Interviewer: The target is a DUF4810 domain-containing protein from an uncultured Duncaniella species, possibly just one domain of it. Its sequence is: MKHLTTKIVAVSCLVFLTASCMPTTKTLYSWGDYEKASYEYTKDPSDKNTQKLHKCFDQMESKQKGTRKTVPPGICAEKAYLLVKQGKTDEALAMLDKEIKLYPESKPFIEKIKKQITQ

The starting design, an 84-residue minibinder, is: GIEEEISYLKKLVEKLKKEAKEDGSWFEDINLEEFIEALEKNPEIAEDFVKMLKKNESPFGAIKNYISLFILFVRDEEEKKKKQ

The predicted pose of the binder on its target:
């Protein structure tokens, strides 16, 4: 049963990828300007670039247009990082809890980050 | 063990950087050497990170977000050490 289920999942992923040659919907997530804003922040973490990145996070949260209708994995955690840099530790911890709620597979990793923030 | 997990992550990041270079995406600029050094210095975090990635069926961009997050946290920890 598990072996058959694993084969079905793998085949379904492959079929899903090929079926995407005829997409009728948008992508799983809408990213807005995130790729550019994240790159600019990574190269230069100025206040201006920090605020641009925050706007991208807010738009992905409030105006998500992807088919899963939620922020992509990692976005809440990255927002938490910015909140820590701004001294907003309580808000950062709440965002990390949201990351775990949305993506439970991240729990062991995110809990380690939470521990680092509170020490 | 952890060295095997670090080897897995090295191969994954190299694959992602190669794909990003072909697409011209921002992930091409991720500093692989910095990422690997951070994993080697933080083996417990690296183990948990790999477990998360192996279970995560998210698209390529989501994996890039988690890798970027890890690098940013390591940079912050290194800056704190320099100020001590």
């Amino acid at each position: 049963m598990k072996h058959l289920t694993t084969k079905i999942v793998a085949v379904s992923c492959l079929v899903f990828l090929t079926a995407s040659c005829m997409p009728t919907t948008k992508t799983l997530y809408s990213w807005g300007d995130y790729e550019k804003a994240s790159y600019e922040y990574t190269k230069d973490p100025s206040d201006k670039n920090t605020q641009k990145l925050h706007k991208c996070f807010d738009q992905m949260e409030s105006k998500q247009k992807g088919t899963r209708k939620t922020v992509p994995p990692g976005i809440c955690a990255e927002k938490a990082y910015l909140l820590v840099k701004q001294g907003k530790t309580d808000e950062a911890l709440a965002m990390l809890d949201k990351e775990i709620k949305l993506y439970p597979e991240s729990k062991p990793f995110i809990e380690k980050i939470k521990k680092q923030i509170t020490q | 063990g952890i060295e095997e997990e670090i080897s897995y992550l090295k191969k994954l990041v190299e694959k992602l950087k190669k794909e990003a270079k072909e697409d011209g995406s921002w992930f091409e600029d991720i500093n692989l050497e910095e990422f690997i050094e951070a994993l080697e210095k933080n083996p417990e975090i690296a183990e948990d990170f790999v477990k998360m990635l192996k279970k995560n069926e998210s698209p390529f961009g989501a994996i890039k977000n988690y890798i970027s997050l890890f690098i940013l946290f390591v940079r912050d920890e290194e800056e704190k050490k320099k100020k001590q």

Where does it sit?

Designer: Against target helices bearing Y81, K85, F109 and K112, and loops bearing W31 and P73. Every structure and verdict on binding here is computed, not measured.

Interviewer: Mutations are in the binder, the partners we name are the target's, and the baseline is the best design so far. Take D48Y+Y66S. D48, in helix 3, salt-bridges K112; Y66, in helix 4, lies against P73 and G74 and hydrogen-bonds to E99. Beneficial, detrimental or neutral?

Designer: Detrimental, by prediction, with no reliable pose. Losing the charge, the ring or both may be responsible.

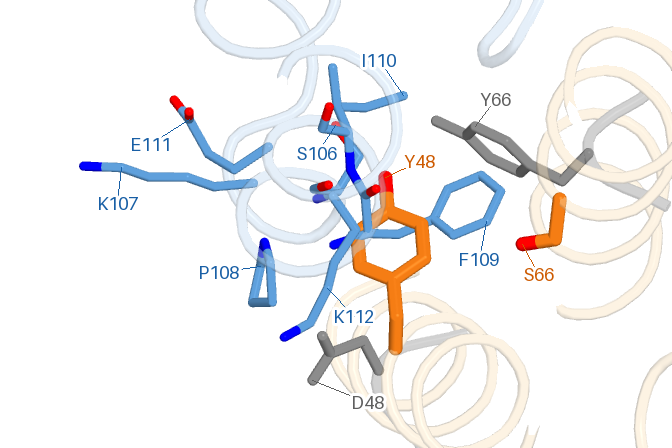
D48Y+Y66S laid onto the baseline pose near F109 and K112, with old side chains gray, new ones orange and target residues blue. Here and below, any dashes link polar atoms that lie close in one sampled model; the discussion ignores those that don't recur across predictions.

Interviewer: L72, in helix 4, rests on Y81. Is L72E worth pursuing?

Designer: Yes, it is predicted to bind far better and becomes the baseline. Glutamate still leans on Y81 and takes over the salt bridge to K85 from binder D76. That pairing probably outweighs repulsion from nearby E78.

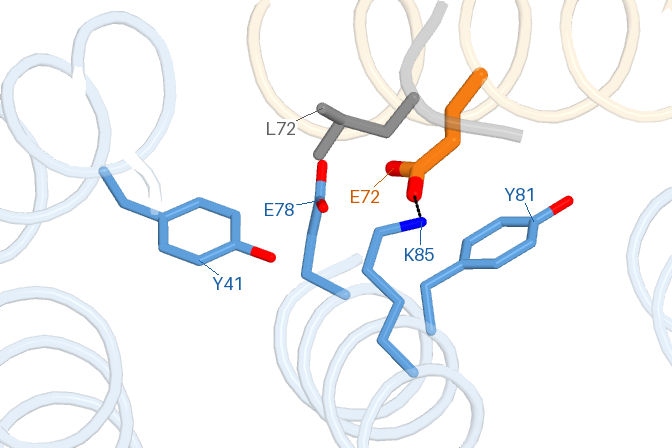
L72E beside E78, Y81 and K85.

Interviewer: In helix 4, L69 nestles among G74, A77, E78, Y81 and F109, while F73 meets F109, K112, I113 and Q116. What happens to affinity with L69K+F73H?

Designer: Predicted affinity falls sharply, and the placement is uncertain. Polar side chains probably suit this largely hydrophobic patch poorly, though neither is tested alone.

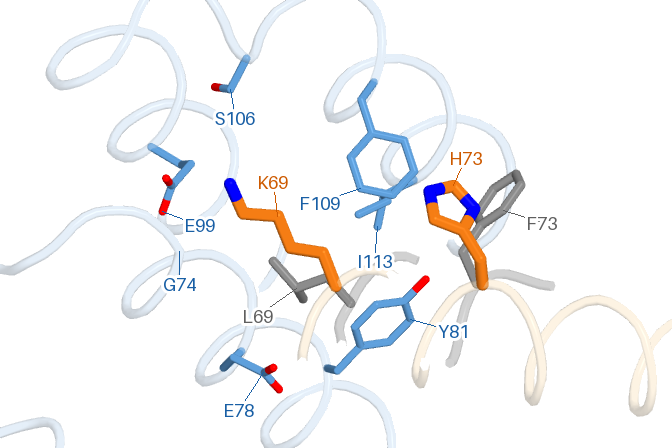
L69K+F73H laid onto the baseline pose near Y81, F109 and I113.

Interviewer: K80, late in helix 4, hydrogen-bonds to the backbone of Q116. Does K80L outperform the baseline?

Designer: No, they are predicted to perform alike, so K80 stays. Leucine only grazes Q116 and Q119, suggesting that the bond contributes little.

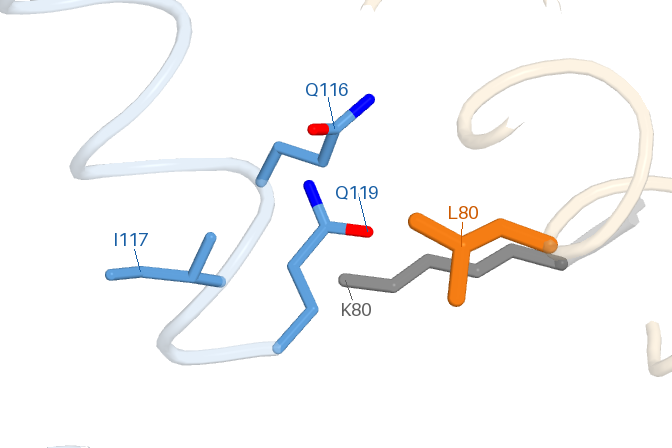
K80L near Q116 and Q119.

Interviewer: D48 pairs with K112, Y66 bonds to E99, and F70, in helix 4, touches F109. What is the expected effect of D48E+Y66F+F70I?

Designer: It is expected to diminish binding greatly, and no dependable pose emerges. The changes look conservative, but reach, hydrogen bonding and shape all alter together, so the culprit is unclear.

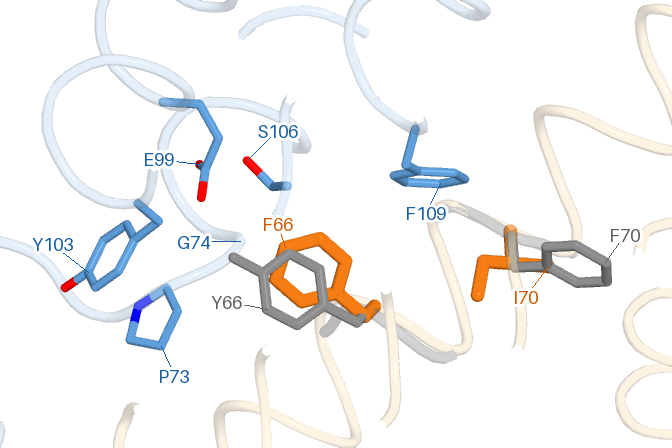
The Y66F and F70I mutations near P73, E99 and F109.

Interviewer: Back to L69, in its pocket between G74, Y81 and F109. Which way would L69I move binding?

Designer: Probably nowhere; the prediction stays flat and we keep leucine. Isoleucine reaches the same partners, so either hydrophobic shape seems to fit.

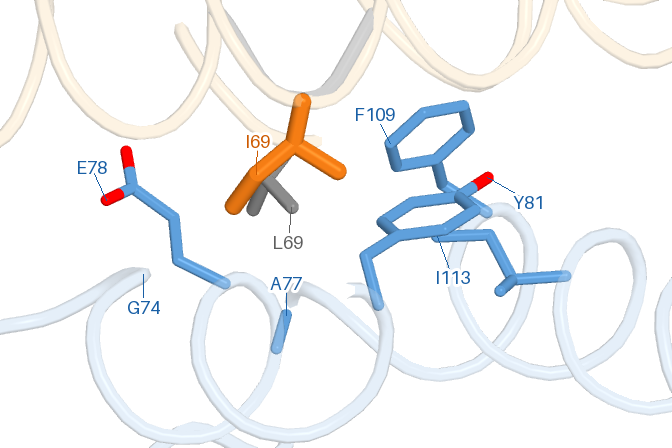
L69I among A77, Y81 and F109.

Interviewer: F49, in helix 3, touches F109; E72 pairs with K85; D76, in helix 4, brushes Y81 and Q116. Which label fits F49Y+E72Q+D76E?

Designer: Detrimental, as modelled. Y49 keeps F109, Q72 loses the salt bridge, and E76 picks it up. Position 72 may be the better place for that charge, but the mutations aren't separated.

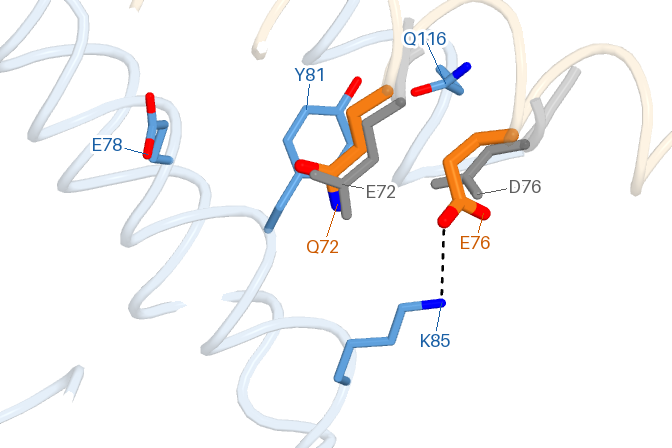
E72Q and D76E near Y81 and K85.

Interviewer: Y66 still contacts P73, G74 and E99, and S68, also in helix 4, just reaches E78. Is Y66H+S68K worth pursuing?

Designer: Yes, predicted binding improves, and both carry forward. Histidine keeps P73 without the E99 bond, which therefore seems dispensable. The longer lysine hydrogen-bonds to S38, and its charge may suit nearby E78. Either could explain the gain.

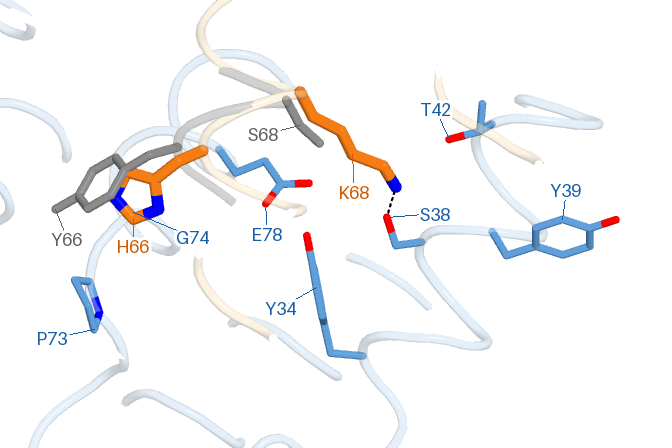
Y66H+S68K near S38, P73 and E78.

Interviewer: E4, in helix 1, has no lasting target contact, and loop residue N56 touches P73. What does E4R+N56S do to affinity?

Designer: Computed affinity rises, making this the baseline. R4 has no stable partner and S56 only skims E105, so the contacts don't explain it.

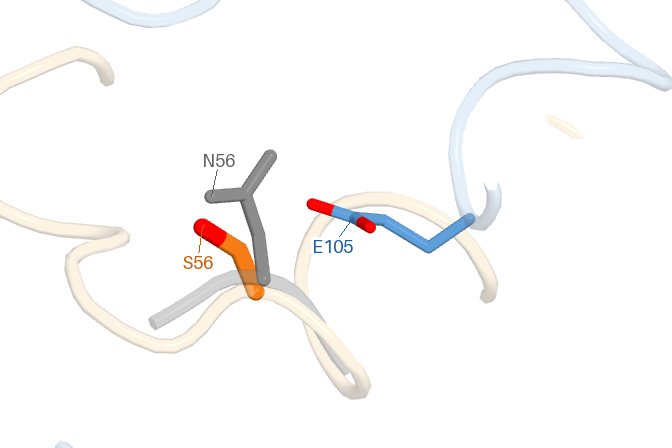
N56S near E105, with the old binder laid onto the new pose.

Interviewer: Loop residue N42 makes no regular contact, while F73 lies along K112, I113 and Q116. Does N42D+F73I beat the baseline?

Designer: No, it underperforms badly in the prediction. D42 remains unengaged, I73 sits against Y81 and I113, and the binder shifts, losing its E57 salt bridge to the target's R68. That rearrangement may be the cost.

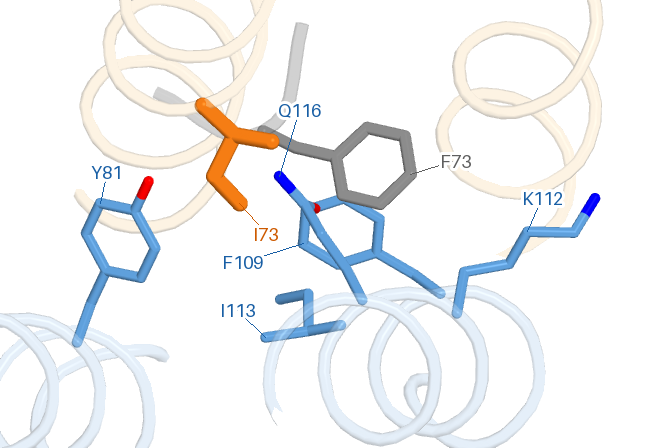
F73I among Y81, I113 and Q116.

Interviewer: E19, in helix 1, has no steady partner; E72 holds Y81 and K85. What should we expect from E19Q+E72R?

Designer: Much weaker predicted binding. Q19 adds no contact. Arginine gives up K85 for E78, Y41 and T42, and the pose moves. An acid facing K85 seems preferable, consistent with L72E.

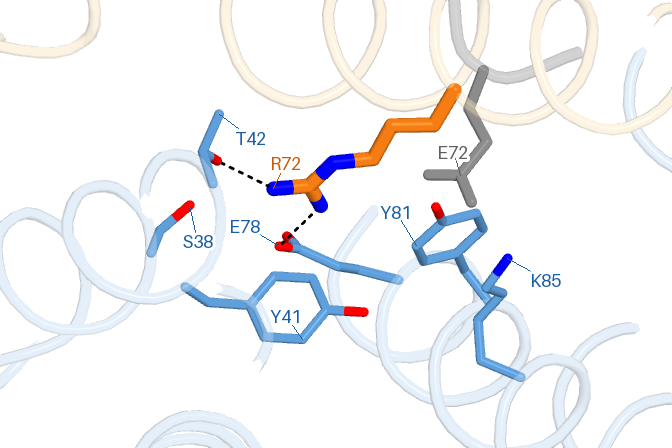
E72R near T42, E78 and K85.

Interviewer: M52, in helix 3, spans E105, S106 and F109, and F73 still meets K112, I113 and Q116. Which direction for M52L+F73I?

Designer: Steeply downward, the prediction says. L52 no longer reaches F109, and I73 again trades K112 and Q116 for Y81. Thinner packing along that target helix could be why.

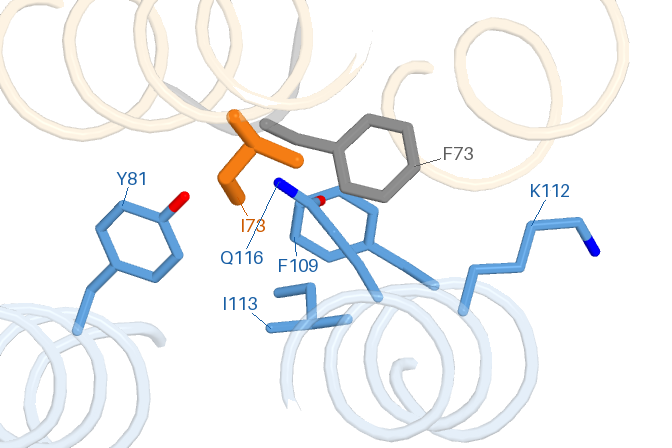
F73I near Y81, F109 and I113.

Interviewer: E40, in helix 2, and N42 lack steady contacts; G61, in helix 4, hardly touches W31. How would you label E40R+N42D+G61I?

Designer: Beneficial, as computed, and all three join the baseline. R40 and D42 stay unengaged, while isoleucine fits against Y29, W31 and P73. Covering those rings, which glycine cannot do, is a plausible reason, though it isn't isolated.

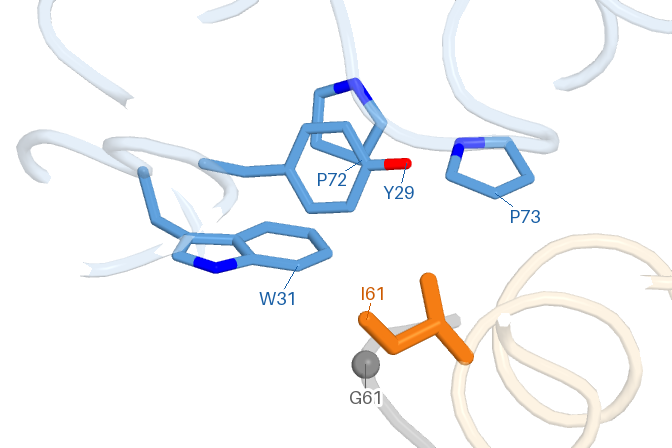
G61I against Y29, W31 and P73.

Interviewer: F73 keeps its contacts with K112, I113 and Q116, and K80 bonds to the Q116 backbone. Is F73I+K80L worth pursuing?

Designer: Yes, it is predicted to bind better, and both are kept. I73 contacts Y81 and I113, L80 has no firm partner, and binder S56 gains a hydrogen bond to E105. Since F73I appeared in two much poorer mutants and K80L alone was neutral, the benefit apparently depends on context.

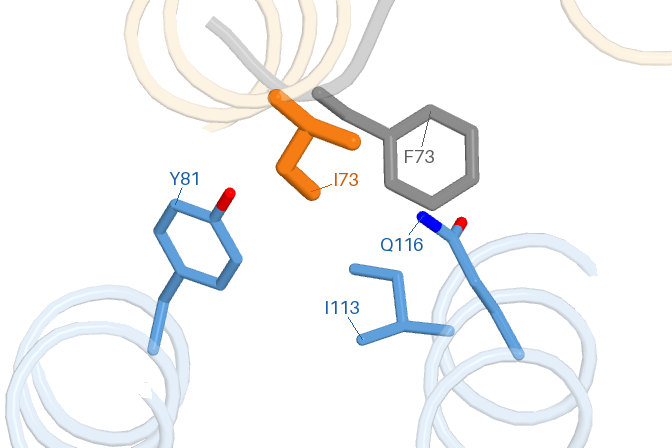
F73I near Y81 and I113, with the old binder laid onto the new pose.

Interviewer: F49 touches F109; N65, in helix 4, hydrogen-bonds to the P73 backbone; I73 meets Y81 and I113. What becomes of affinity with F49W+N65F+I73F?

Designer: Modelled affinity drops heavily, leaving no trustworthy pose. Larger rings may crowd the interface, and phenylalanine cannot make asparagine's side-chain hydrogen bond.

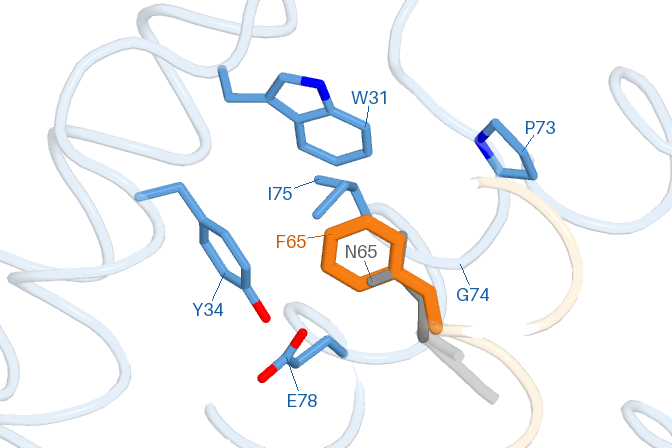
N65F near W31, Y34 and P73.

Interviewer: M52 now touches S106, and loop residue S58 hydrogen-bonds to Y29 and R68. Does M52H+S58I outperform the baseline?

Designer: No, it is predicted to fall far short. H52 keeps S106, but I58 swaps those bonds for contact with W31. The pose shifts and binder D48 loses its K112 salt bridge, so the serine may help position the binder.

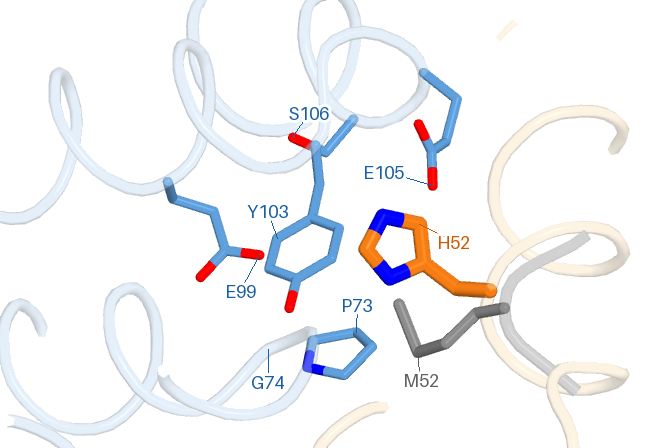
M52H near E105 and S106, with the old binder laid onto the new pose.

Interviewer: Which design is best overall?

Designer: The baseline that gained F73I+K80L. It has a confident modelled interface and is predicted to bind far better than the start: GIEREISYLKKLVEKLKKEAKEDGSWFEDINLEEFIEALRKDPEIAEDFVKMLKKSESPFIAIKNHIKLFIEIVRDEEELKKKQ

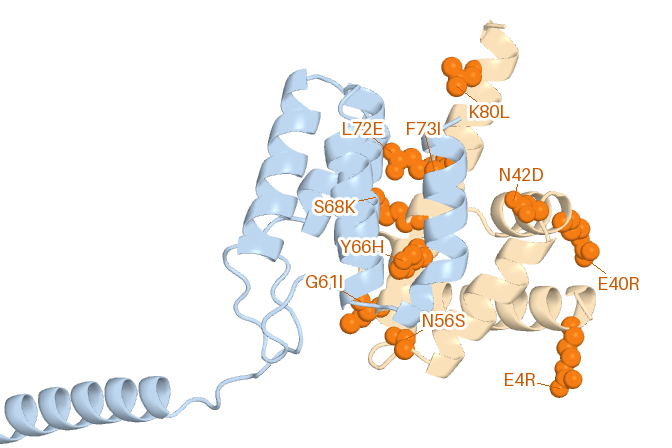
The final complex, target pale blue and binder pale orange, with side chains that differ from the start as orange spheres.

Interviewer: What does this target want from a binder?

Designer: The predictions favor a hydrophobic center: leucine or isoleucine at binder position 69 against A77 and Y81, with I45, F49 and F70 around F109, and I61 on Y29 and W31. Position 73 takes phenylalanine or isoleucine against I113, depending on context.

Around that, they favor matched polar groups. The clearest is glutamate at 72 facing K85. The best design also pairs D48 with K112 and K68 with S38 and E78, and keeps hydrogen bonds from S58 to Y29 and R68 and from N65 to the P73 backbone.

They discourage removing or reversing the charge at 72, putting polar residues at 69 and 73, adding bulk at 58 or 65, and replacing M52. Those warnings all come from combined mutations, so each is tentative.